The surface this antibody Fv covers is mostly helical, with hydrophobic patches set among acidic side chains and a group of lysines. It belongs to a Dickeya protein containing a lysozyme inhibitor LprI-like N-terminal domain. Every structure and binding outcome here is a computer prediction, with nothing measured.

Target: MKVLVFFVLVLSFSSQANEIQSCYDKKVTAYIQSCMELLSHKEAEKYNIIYHDFIKNIHRDDLANYDDFIASIDEAKVFWEKYSVSECKAEGLLNIKDSPAYSIAYNECMVKAYKERVAFYKKYPF

Starting design: VH: QVELVQSGAEVKKPGESLKISCKGSGYSIQYLDIGWVRQAPGKGLEWMGIISLVTLLIRYSPSFQGQVTISADKSISTAYLQWSSLKASDTAMYYCATPVTQQFGLAYWGQGTLVTVSS VL: DIALTQPASVSGSPGQSITISCTGTSSEIGGDNDVSWYQQHPGKAPKLMIYDDDDRPSGVSNRFSGSKSGNTASLTISGLQAEDEADYYCSSVNVKDRRYVFGGGTKLTVL

Folding the sequences together gives this model.
């Protein structure tokens, strides 16, 4: 169990670094940009799937305050989306707005944000 | 791509009930919210409310709370807008629209459903 | 509800730049509210042109730009073209309650 938990954490970190680095290995800025945009889209899809599964696996009989819980989780999701987009826009703005470098920085930030939020749902302390 | 297809035009009399639909299709549609927008003839756009296809939570515009019912059948990715008793002032074009993940702008729109309520 | 104020009409000549304003209260435009802009040609559904105050969807020309300052948002169309003649609506959404509100609309005429 403890060895398995350590192994999972190491794999998660290595997987994230490898995917982002794989985009930078394209070397040509336009290809790096396209790669990072696609990776961000893929992570957004995973985030949507995990959120859906998170909601689906909460049964009304498991919680005394089911309706209030779902409303609070939905509100938290909306705020997290706004927060993460704003934070990643700021990282993008360390570069010229609408430049390839802006898009690369923004999307790399979003990839990391989605992965962290996916982990939050998977490890939710019921 | 997401596509929103609405039910056909309706001609009704005051006091009749009506339920119109908006069916979404395309990748990731089951994770999206579907909103409703009214446009009276020659007038601007008015927000009516939105429903999540994930949670089925509904958020009405205050002007439309209690005036219409928004619902969905998430198994077929379809949202509904329903009146129990139509008024002549309900004559309008009704659009469904959806914000996508990361965006709060209404990125995809249905073709509209014209509802005409007259004697 | 119509809660945001826009001019009823604006006009410009081909090649010129025009700006459409959208004014509301601090609870409608300021703070936690995101502004969007929609273009609507006669008989067509609205099309999203600007979201999150100044972001452009894929496929929208960079001639369209958005900005927000205080309680006023602006849509600027540069290099005006005949096909830009349409109705333009601003909208804001409060992120907390997902309540959208629209402006009254602006008819853009290209002379």
């Amino acid at each position: 169990m403890k060895v398995l938990v350590f192994f999972v954490l190491v794999l998660s970190f290595s997987s994230q670094a490898n995917e982002i680095q794989s985009c930078y290995d394209k070397k040509v800025t336009a290809y790096i940009q396209s790669c990072m945009e696609l990776l961000s889209h893929k992570e957004a899809e995973k985030y949507n799937i995990i959120y859906h599964d998170f909601i689906k696996n909460i049964h009304r009989d498991d919680l005394a305050n089911y309706d209030d819980f779902i409303a609070s989780i939905d509100e938290a999701k909306v705020f997290w989306e706004k927060y993460s987009v704003s934070e990643c826009k700021a990282e993008g703005l360390l570069n010229i707005k609408d430049s390839p470098a802006y898009s690369i920085a923004y999307n790399e930030c979003m990839v990391k944000a989605y992965k962290e939020r996916v982990a939050f749902y998977k490890k939710y302390p019921f | 791509q997401v596509e929103l297809v609405q039910s056909g035009a309706e001609v009704k009399k005051p006091g009749e009930s009506l339920k119109i639909s908006c069916k979404g299709s395309g990748y990731s549609i089951q994770y999206l919210d579907i909103g409703w927008v009214r446009q009276a003839p020659g007038k601007g756009l008015e927000w009516m409310g939105i429903i999540s296809l994930v949670t089925l939570l509904i958020r009405y515009s205050p002007s439309f709370q209690g005036q219409v019912t928004i619902s969905a059948d998430k198994s077929i990715s379809t949202a509904y807008l329903q009146w129990s008793s139509l008024k002549a002032s309900d004559t309008a074009m009704y659009y469904c629209a959806t914000p996508v993940t990361q965006q709060f702008g209404l990125a995809y729109w249905g073709q509209g459903t014209l509802v005409t309520v007259s004697s | 509800d119509i809660a945001l104020t826009q001019p009823a009409s604006v006009s410009g000549s081909p090649g010129q730049s025009i700006t459409i304003s959208c004014t509301g209260t601090s609870s409608e435009i300021g703070g936690d509210n995101d502004v969007s802009w929609y273009q609507q040609h006669p008989g067509k559904a609205p099309k999203l042109m600007i979201y999150d105050d100044d972001d452009r969807p894929s496929g929208v020309s960079n001639r369209f730009s958005g900005s927000k300052s205080g309680n006023t948002a602006s849509l600027t169309i540069s290099g005006l073209q005949a096909e830009d003649e349409a109705d333009y609506y601003c909208s804001s959404v409060n992120v907390k309650d997902r309540r959208y509100v629209f402006g009254g609309g602006t008819k853009l005429t290209v002379l």

Numbering runs sequentially along each chain and follows no antibody scheme. Binder residues are marked heavy-chain or light-chain, and all others belong to the target.

At the start, the heavy chain lies against Asn48, His52, Ile55, Ile70 and Asp74, and its CDR-H3 loop reaches Val78, Lys82 and Tyr114. Light-chain aspartates pair with Lys82, Lys89 and Lys97. Each candidate is built from the running best and replaces it only if predicted to bind better.

## Light-chain K96Y

Does light-chain K96Y outperform the running best at binding? No, they are predicted to perform alike, and the starting design stays.

Lysine and tyrosine both rest against Phe79 from this CDR-L3 position, so the ring finds no new partner. Elsewhere, heavy-chain Gln102 loses its hydrogen bond to Tyr114.

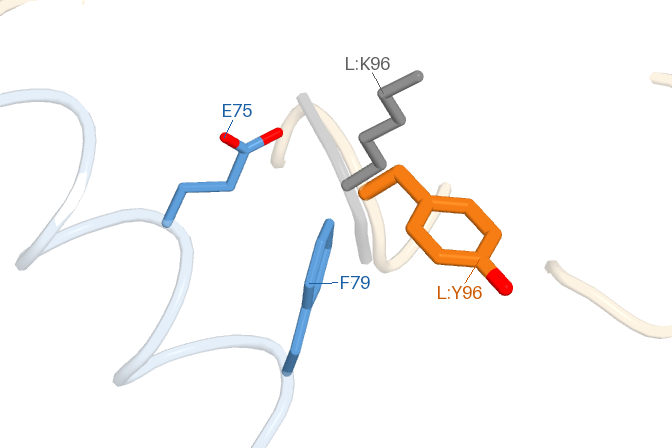
Light-chain K96Y is shown near Glu75 and Phe79, with the old side chain gray, the new one orange and target residues blue. Here and below, any dashes link polar atoms that lie close in one sampled model; the text goes by what most predictions agree on, which may be fewer bonds.

## Heavy-chain L57V

Does heavy-chain L57V lose affinity for the target? No, it gains predicted affinity and becomes the running best.

In CDR-H2, leucine touches Ile70 and Asp74, while the shorter valine keeps only Asp74. A compact side chain may fit more comfortably here, but the contacts alone do not explain the gain.

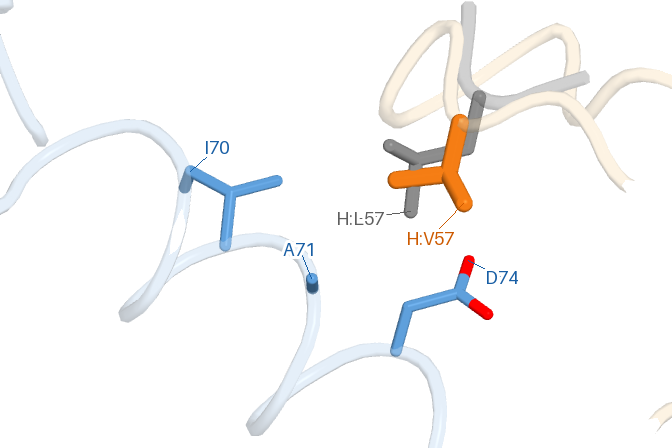
Heavy-chain L57V is shown with Ile70, Ala71 and Asp74.

## Heavy-chain R59W

Which word fits binding with heavy-chain R59W, stronger or weaker? Neither; it is computed to be about equal, so arginine stays.

The CDR-H2 arginine forms a salt bridge with Asp74, and tryptophan offers a hydrogen bond in its place. Keeping a donor for that carboxylate may make up for the missing charge.

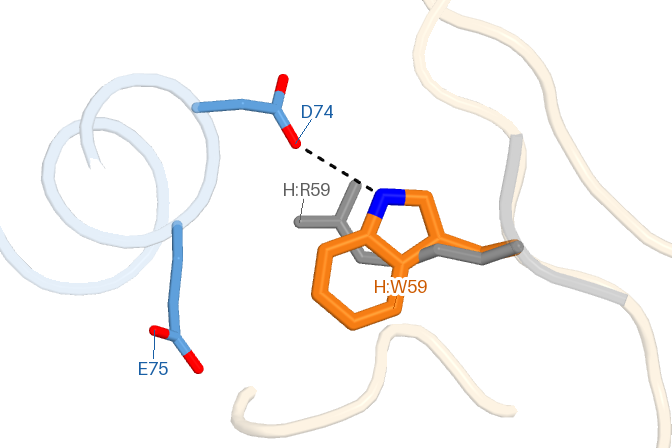
Heavy-chain R59W appears beside Asp74 and Glu75.

## Heavy-chain Y31W

What would you expect from heavy-chain Y31W? Expect weaker binding, according to the prediction.

Either ring at this CDR-H1 position lies against Asn48, Ile49 and His52. With tryptophan, however, heavy-chain Thr101 loses contact with Tyr47, suggesting that the extra bulk disturbs neighbouring packing.

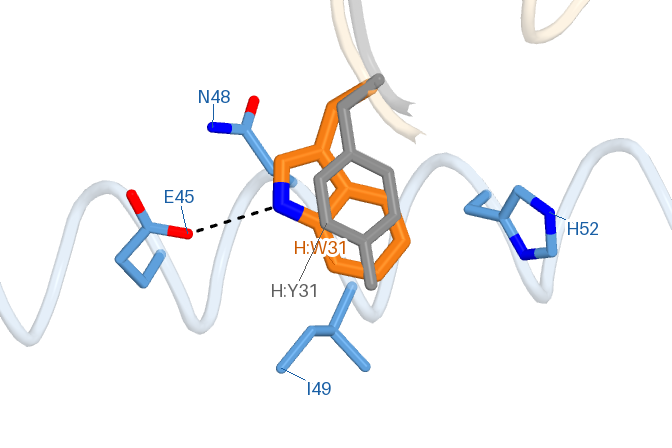
Heavy-chain Y31W is drawn with Glu45, Asn48, Ile49 and His52.

## Light-chain D52K/K96L

Does light-chain D52K/K96L enhance binding? No, it greatly reduces predicted binding.

In the running best, light-chain Asp52 in CDR-L2 pairs with Lys82 and Lys89. Its replacement only grazes Val85, Lys89 and Tyr106, while the new leucine maintains contact with Phe79. Light-chain Asp55 also loses its bridge to Lys89 and heavy-chain Thr101 leaves Tyr47, although heavy-chain Thr55 gains packing against Asp74. Putting a positive charge among lysines is the likely problem, but the paired substitutions leave that unproven.

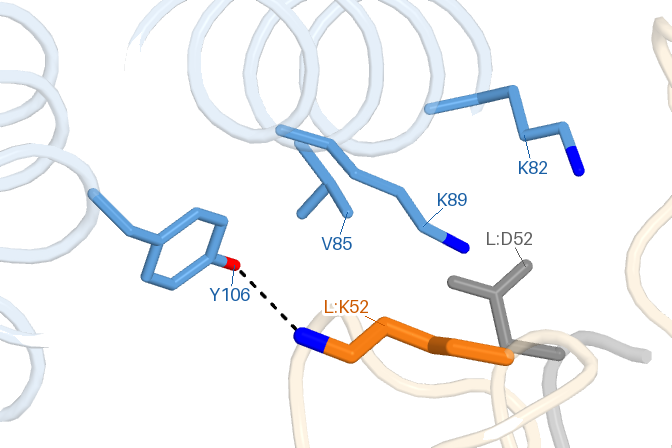
Light-chain D52K is shown among Lys82, Val85, Lys89 and Tyr106.

## Substitutions in CDR-H3 and CDR-L3

Does heavy-chain T101Y/Q102L with light-chain V95F/K96H outperform the running best? No, it is predicted to underperform by a wide margin.

Heavy-chain Tyr101 touches Asn48 but lacks threonine's hydrogen bond to it and its packing against Tyr47. Heavy-chain Leu102 keeps Val85 and adds Glu81, yet gives up the hydrogen bond to Tyr114. Light-chain Phe95 holds Phe79 and Lys82 but loses Val78, while light-chain His96 stays on Phe79.

Heavy-chain Phe104 and light-chain Asp52 also lose their hold on Lys82, and heavy-chain Val57 leaves Asp74. The larger rings may unsettle the fit, though no single substitution can be blamed.

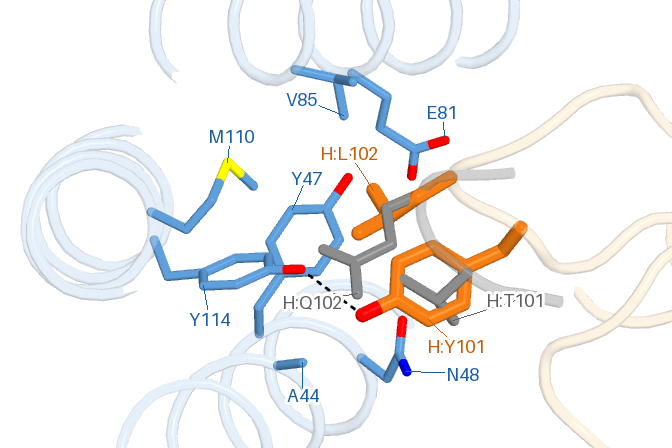
Heavy-chain T101Y/Q102L appears with Tyr47, Asn48, Glu81, Val85 and Tyr114.

## Light-chain D52Y

Does light-chain D52Y lose affinity? Yes, predicted affinity falls sharply.

The candidate cannot be placed reliably on the target, so its contacts are unknown. A bulky, neutral ring cannot reproduce aspartate's salt bridges to Lys82 and Lys89, which plausibly contributes to the loss.

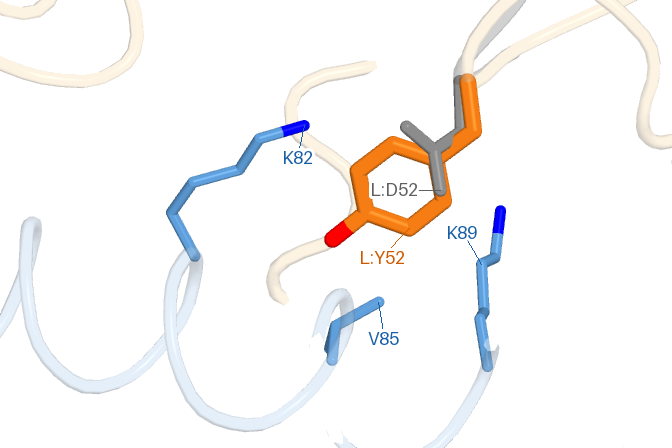
Light-chain D52Y is laid onto the earlier design's pose beside Lys82, Val85 and Lys89.

## Heavy-chain S52N

Stronger or weaker: how does heavy-chain S52N bind? Much weaker, in the prediction.

This CDR-H2 serine only brushes Asp74, yet with asparagine no dependable complex emerges. The contacts do not explain so large an effect; perhaps the loop has room only for a small side chain.

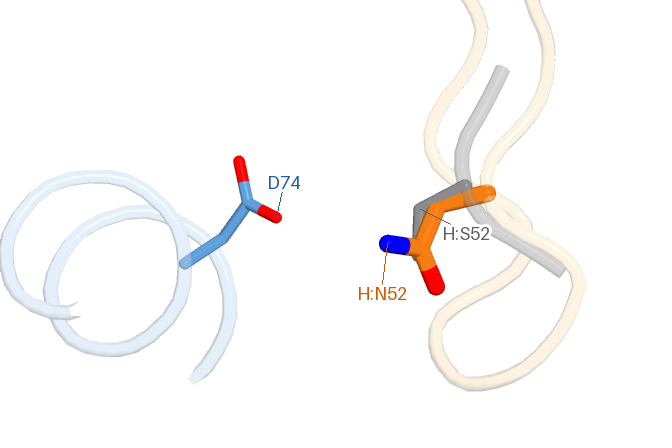
Heavy-chain S52N is shown near Asp74.

## Heavy-chain T101M/Q102D

What should we expect if the binder carries heavy-chain T101M/Q102D? Expect far weaker binding, the computation says.

Methionine touches Ala44 and Asn48, but threonine's Tyr47 packing and Asn48 hydrogen bond are gone. Where glutamine meets Val85 and bonds to Tyr114, aspartate scarcely reaches those residues or Tyr106. Its charge may also sit poorly near Glu81, though the substitutions' effects cannot be separated.

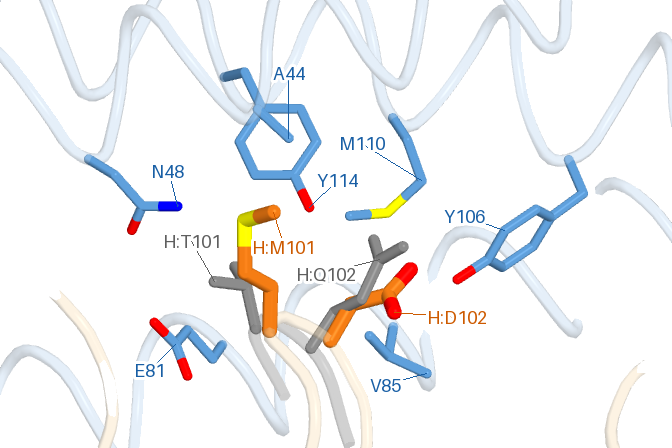
Heavy-chain T101M/Q102D is drawn with Ala44, Asn48, Glu81, Val85 and Tyr114.

## Heavy-chain T55V/V57K

Does heavy-chain T55V/V57K enhance binding to the target? No, modelled binding drops steeply.

In the running best, heavy-chain Thr55 nestles against Ile55 and Ile70 and hydrogen-bonds to Asp74, which heavy-chain Val57 also touches. The candidate has no trustworthy bound arrangement. Losing threonine's hydroxyl, fitting a long lysine into CDR-H2, or both could be responsible.

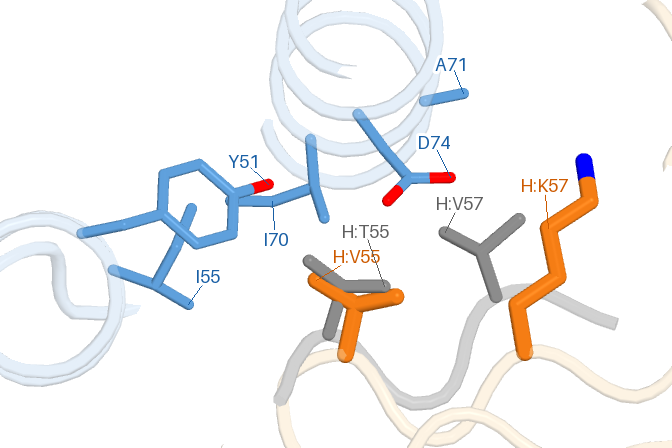
Heavy-chain T55V/V57K appears with Tyr51, Ile55, Ile70, Ala71 and Asp74.

## Heavy-chain Y31R

Does heavy-chain Y31R outperform the running best? No, its predicted binding falls far short.

Tyrosine covers Asn48, Ile49 and His52, whereas the arginine candidate's placement is too uncertain to interpret. A long, charged side chain may be hard to accommodate on this patch.

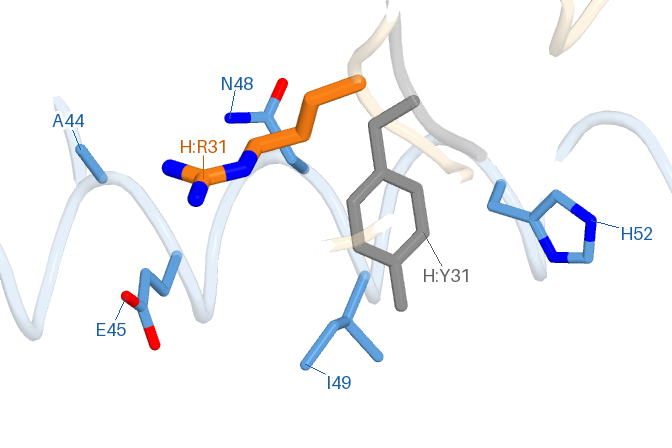
Heavy-chain Y31R is shown with Glu45, Asn48, Ile49 and His52.

## Light-chain D34P/R98K

Does light-chain D34P/R98K lose affinity for the target? Yes, a great deal of predicted affinity is lost.

Proline removes the CDR-L1 salt bridge to Lys82 and hardly meets that residue, and light-chain Asp52 loses its own bridge to it. In CDR-L3, lysine only skims Val78, where arginine makes real contact. Depriving Lys82 of its acidic partners probably matters, but either substitution could contribute.

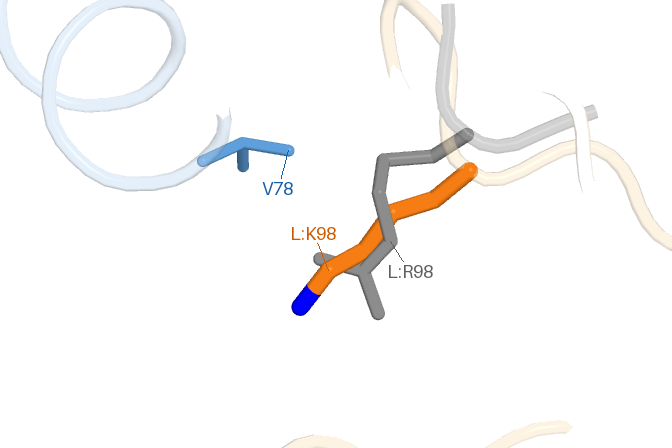
Light-chain R98K is drawn beside Val78.

## Light-chain D52S

Which word suits binding with light-chain D52S, stronger or weaker? Weaker, as modelled.

Serine gives up the salt bridges to Lys82 and Lys89 and makes only glancing contact with Lys89. Lysine, tyrosine and serine all remove the negative charge here; serine may cost less because it adds neither bulk nor repulsion.

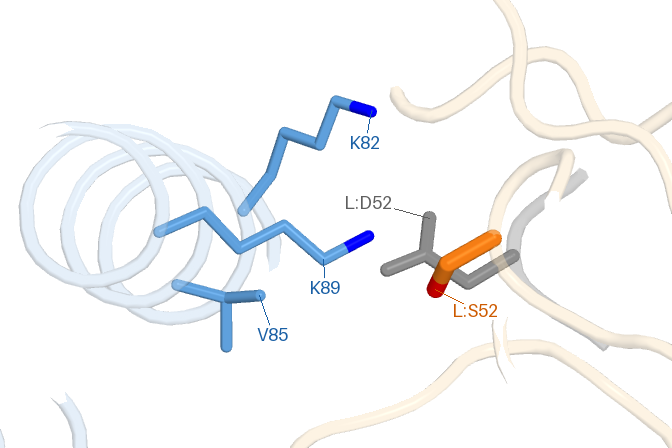
Light-chain D52S appears with Lys82, Val85 and Lys89.

## Heavy-chain Y31F

What would you expect of heavy-chain Y31F? Expect roughly unchanged binding, a prediction that leaves the running best in place.

Phenylalanine covers Asn48, Ile49 and His52 just as tyrosine does, so the tyrosine hydroxyl appears to add little.

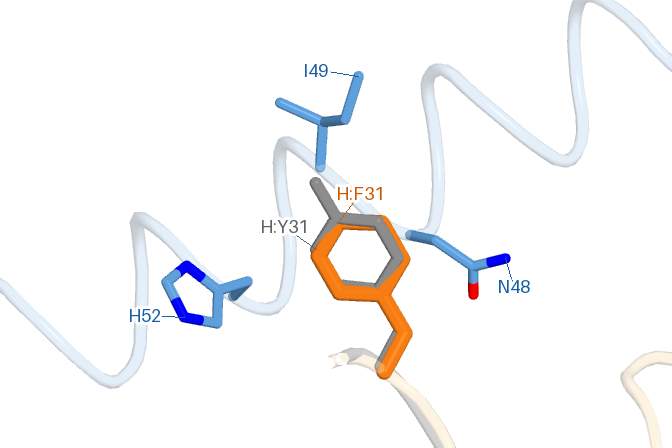
Heavy-chain Y31F is shown against Asn48, Ile49 and His52.

## Substitutions across four loops

Does heavy-chain Y31A/T55P with light-chain D54E/K96R enhance binding? No, computed binding is greatly reduced.

With no credible complex to inspect, we can reason only from the old contacts. Alanine removes the ring lying on Asn48, Ile49 and His52. Proline removes the hydroxyl bonded to Asp74 and may distort CDR-H2 beside Ile55 and Ile70. The light-chain substitutions preserve charge opposite Lys97 and Phe79 and look milder, but blame cannot be assigned.

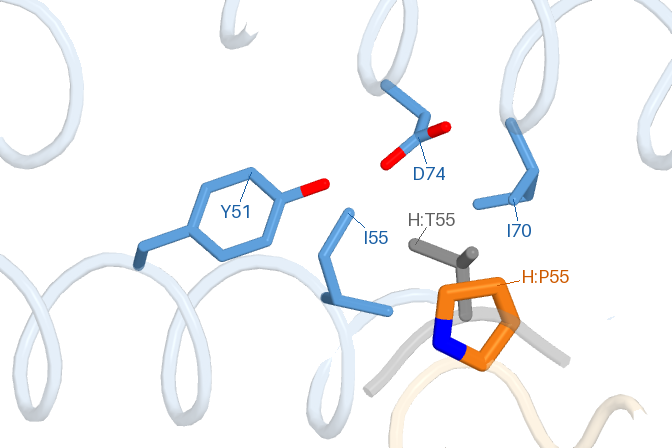
Heavy-chain T55P is drawn with Tyr51, Ile55, Ile70 and Asp74.

## Substitutions in CDR-H3, CDR-L1 and CDR-L3

Does heavy-chain Q102V/A107K with light-chain D32Y/K96Y outperform the running best? Yes, it is predicted to bind better, and all four substitutions carry forward.

Heavy-chain Gln102 touches Val85 and hydrogen-bonds to Tyr114. Valine instead settles among Glu81, Val85, Met110 and Tyr114, with a backbone hydrogen bond to Glu81. A compact, nonpolar side chain seems well suited to this largely hydrophobic patch.

Heavy-chain position 107 and light-chain position 32 make no lasting target contact before or after. Light-chain K96Y retains Phe79 and makes little difference alone in the starting design. Valine is therefore the likeliest contributor, although no candidate isolates it.

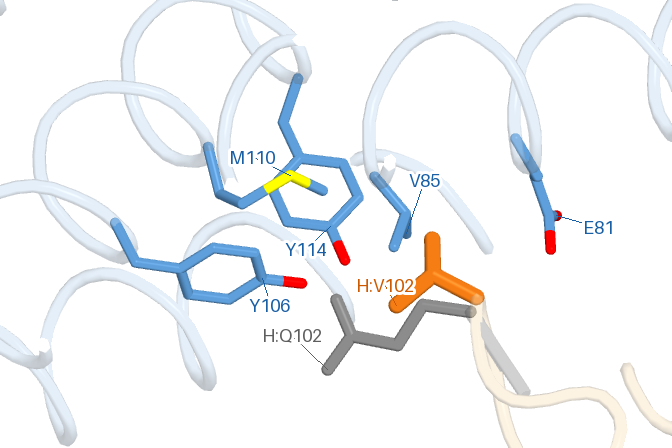
Heavy-chain Q102V appears among Glu81, Val85, Tyr106, Met110 and Tyr114.

## Heavy-chain Y31S with light-chain R98Y

Does heavy-chain Y31S with light-chain R98Y lose affinity? No, it gains predicted affinity and becomes the running best.

Serine gives up Ile49 and His52 but stays against Asn48 and hydrogen-bonds to its backbone. The new light-chain tyrosine rests on Val78, as arginine does. Packing also appears between heavy-chain Thr55 and Asp74, and between light-chain Val95 and Val78. A small hydrogen-bonding residue may let the surfaces settle together, but the credit belongs to the pair.

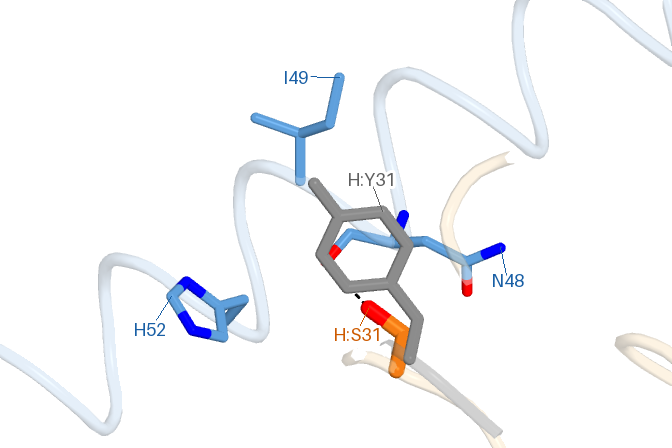
Heavy-chain Y31S is shown with Asn48, Ile49 and His52.

## The resulting design

This last candidate is the best overall and is predicted to bind far better than the start. It carries heavy-chain Y31S/L57V/Q102V/A107K and light-chain D32Y/K96Y/R98Y.

Final design: VH: QVELVQSGAEVKKPGESLKISCKGSGYSIQSLDIGWVRQAPGKGLEWMGIISLVTLVIRYSPSFQGQVTISADKSISTAYLQWSSLKASDTAMYYCATPVTVQFGLKYWGQGTLVTVSS VL: DIALTQPASVSGSPGQSITISCTGTSSEIGGYNDVSWYQQHPGKAPKLMIYDDDDRPSGVSNRFSGSKSGNTASLTISGLQAEDEADYYCSSVNVYDYRYVFGGGTKLTVL

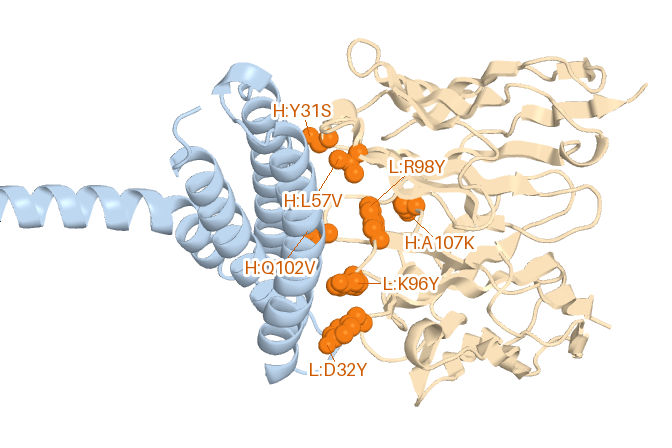
The whole final complex shows the target in pale blue, the binder in pale orange and the side chains that differ from the start as orange spheres.

## What does this target want from a binder?

The predictions favor aspartates at light-chain positions 34, 52, 54 and 55, facing Lys82, Lys89 and Lys97, with the most direct evidence at light-chain position 52. Around Val78, they favor packing by heavy-chain Phe104, light-chain Val95 and light-chain Tyr98. Light-chain position 96 accepts lysine or tyrosine against Phe79.

Near Asp74, they favor compact side chains at heavy-chain Ser52, Thr55 and Val57, with a donor, arginine or tryptophan, at heavy-chain position 59. In CDR-H3, the favored arrangement has heavy-chain Thr101 bonding to Asn48 and heavy-chain Val102 against Val85, Met110 and Tyr114. Heavy-chain position 31 tolerates tyrosine or phenylalanine, and the best design uses serine to reach the backbone of Asn48.

The predictions argue against removing the acids that face the lysines, placing tryptophan or arginine at heavy-chain position 31, or enlarging heavy-chain Ser52 to asparagine. With less certainty, because the substitutions come in groups, they also disfavor replacing the hydrogen-bonding threonines at heavy-chain positions 55 and 101.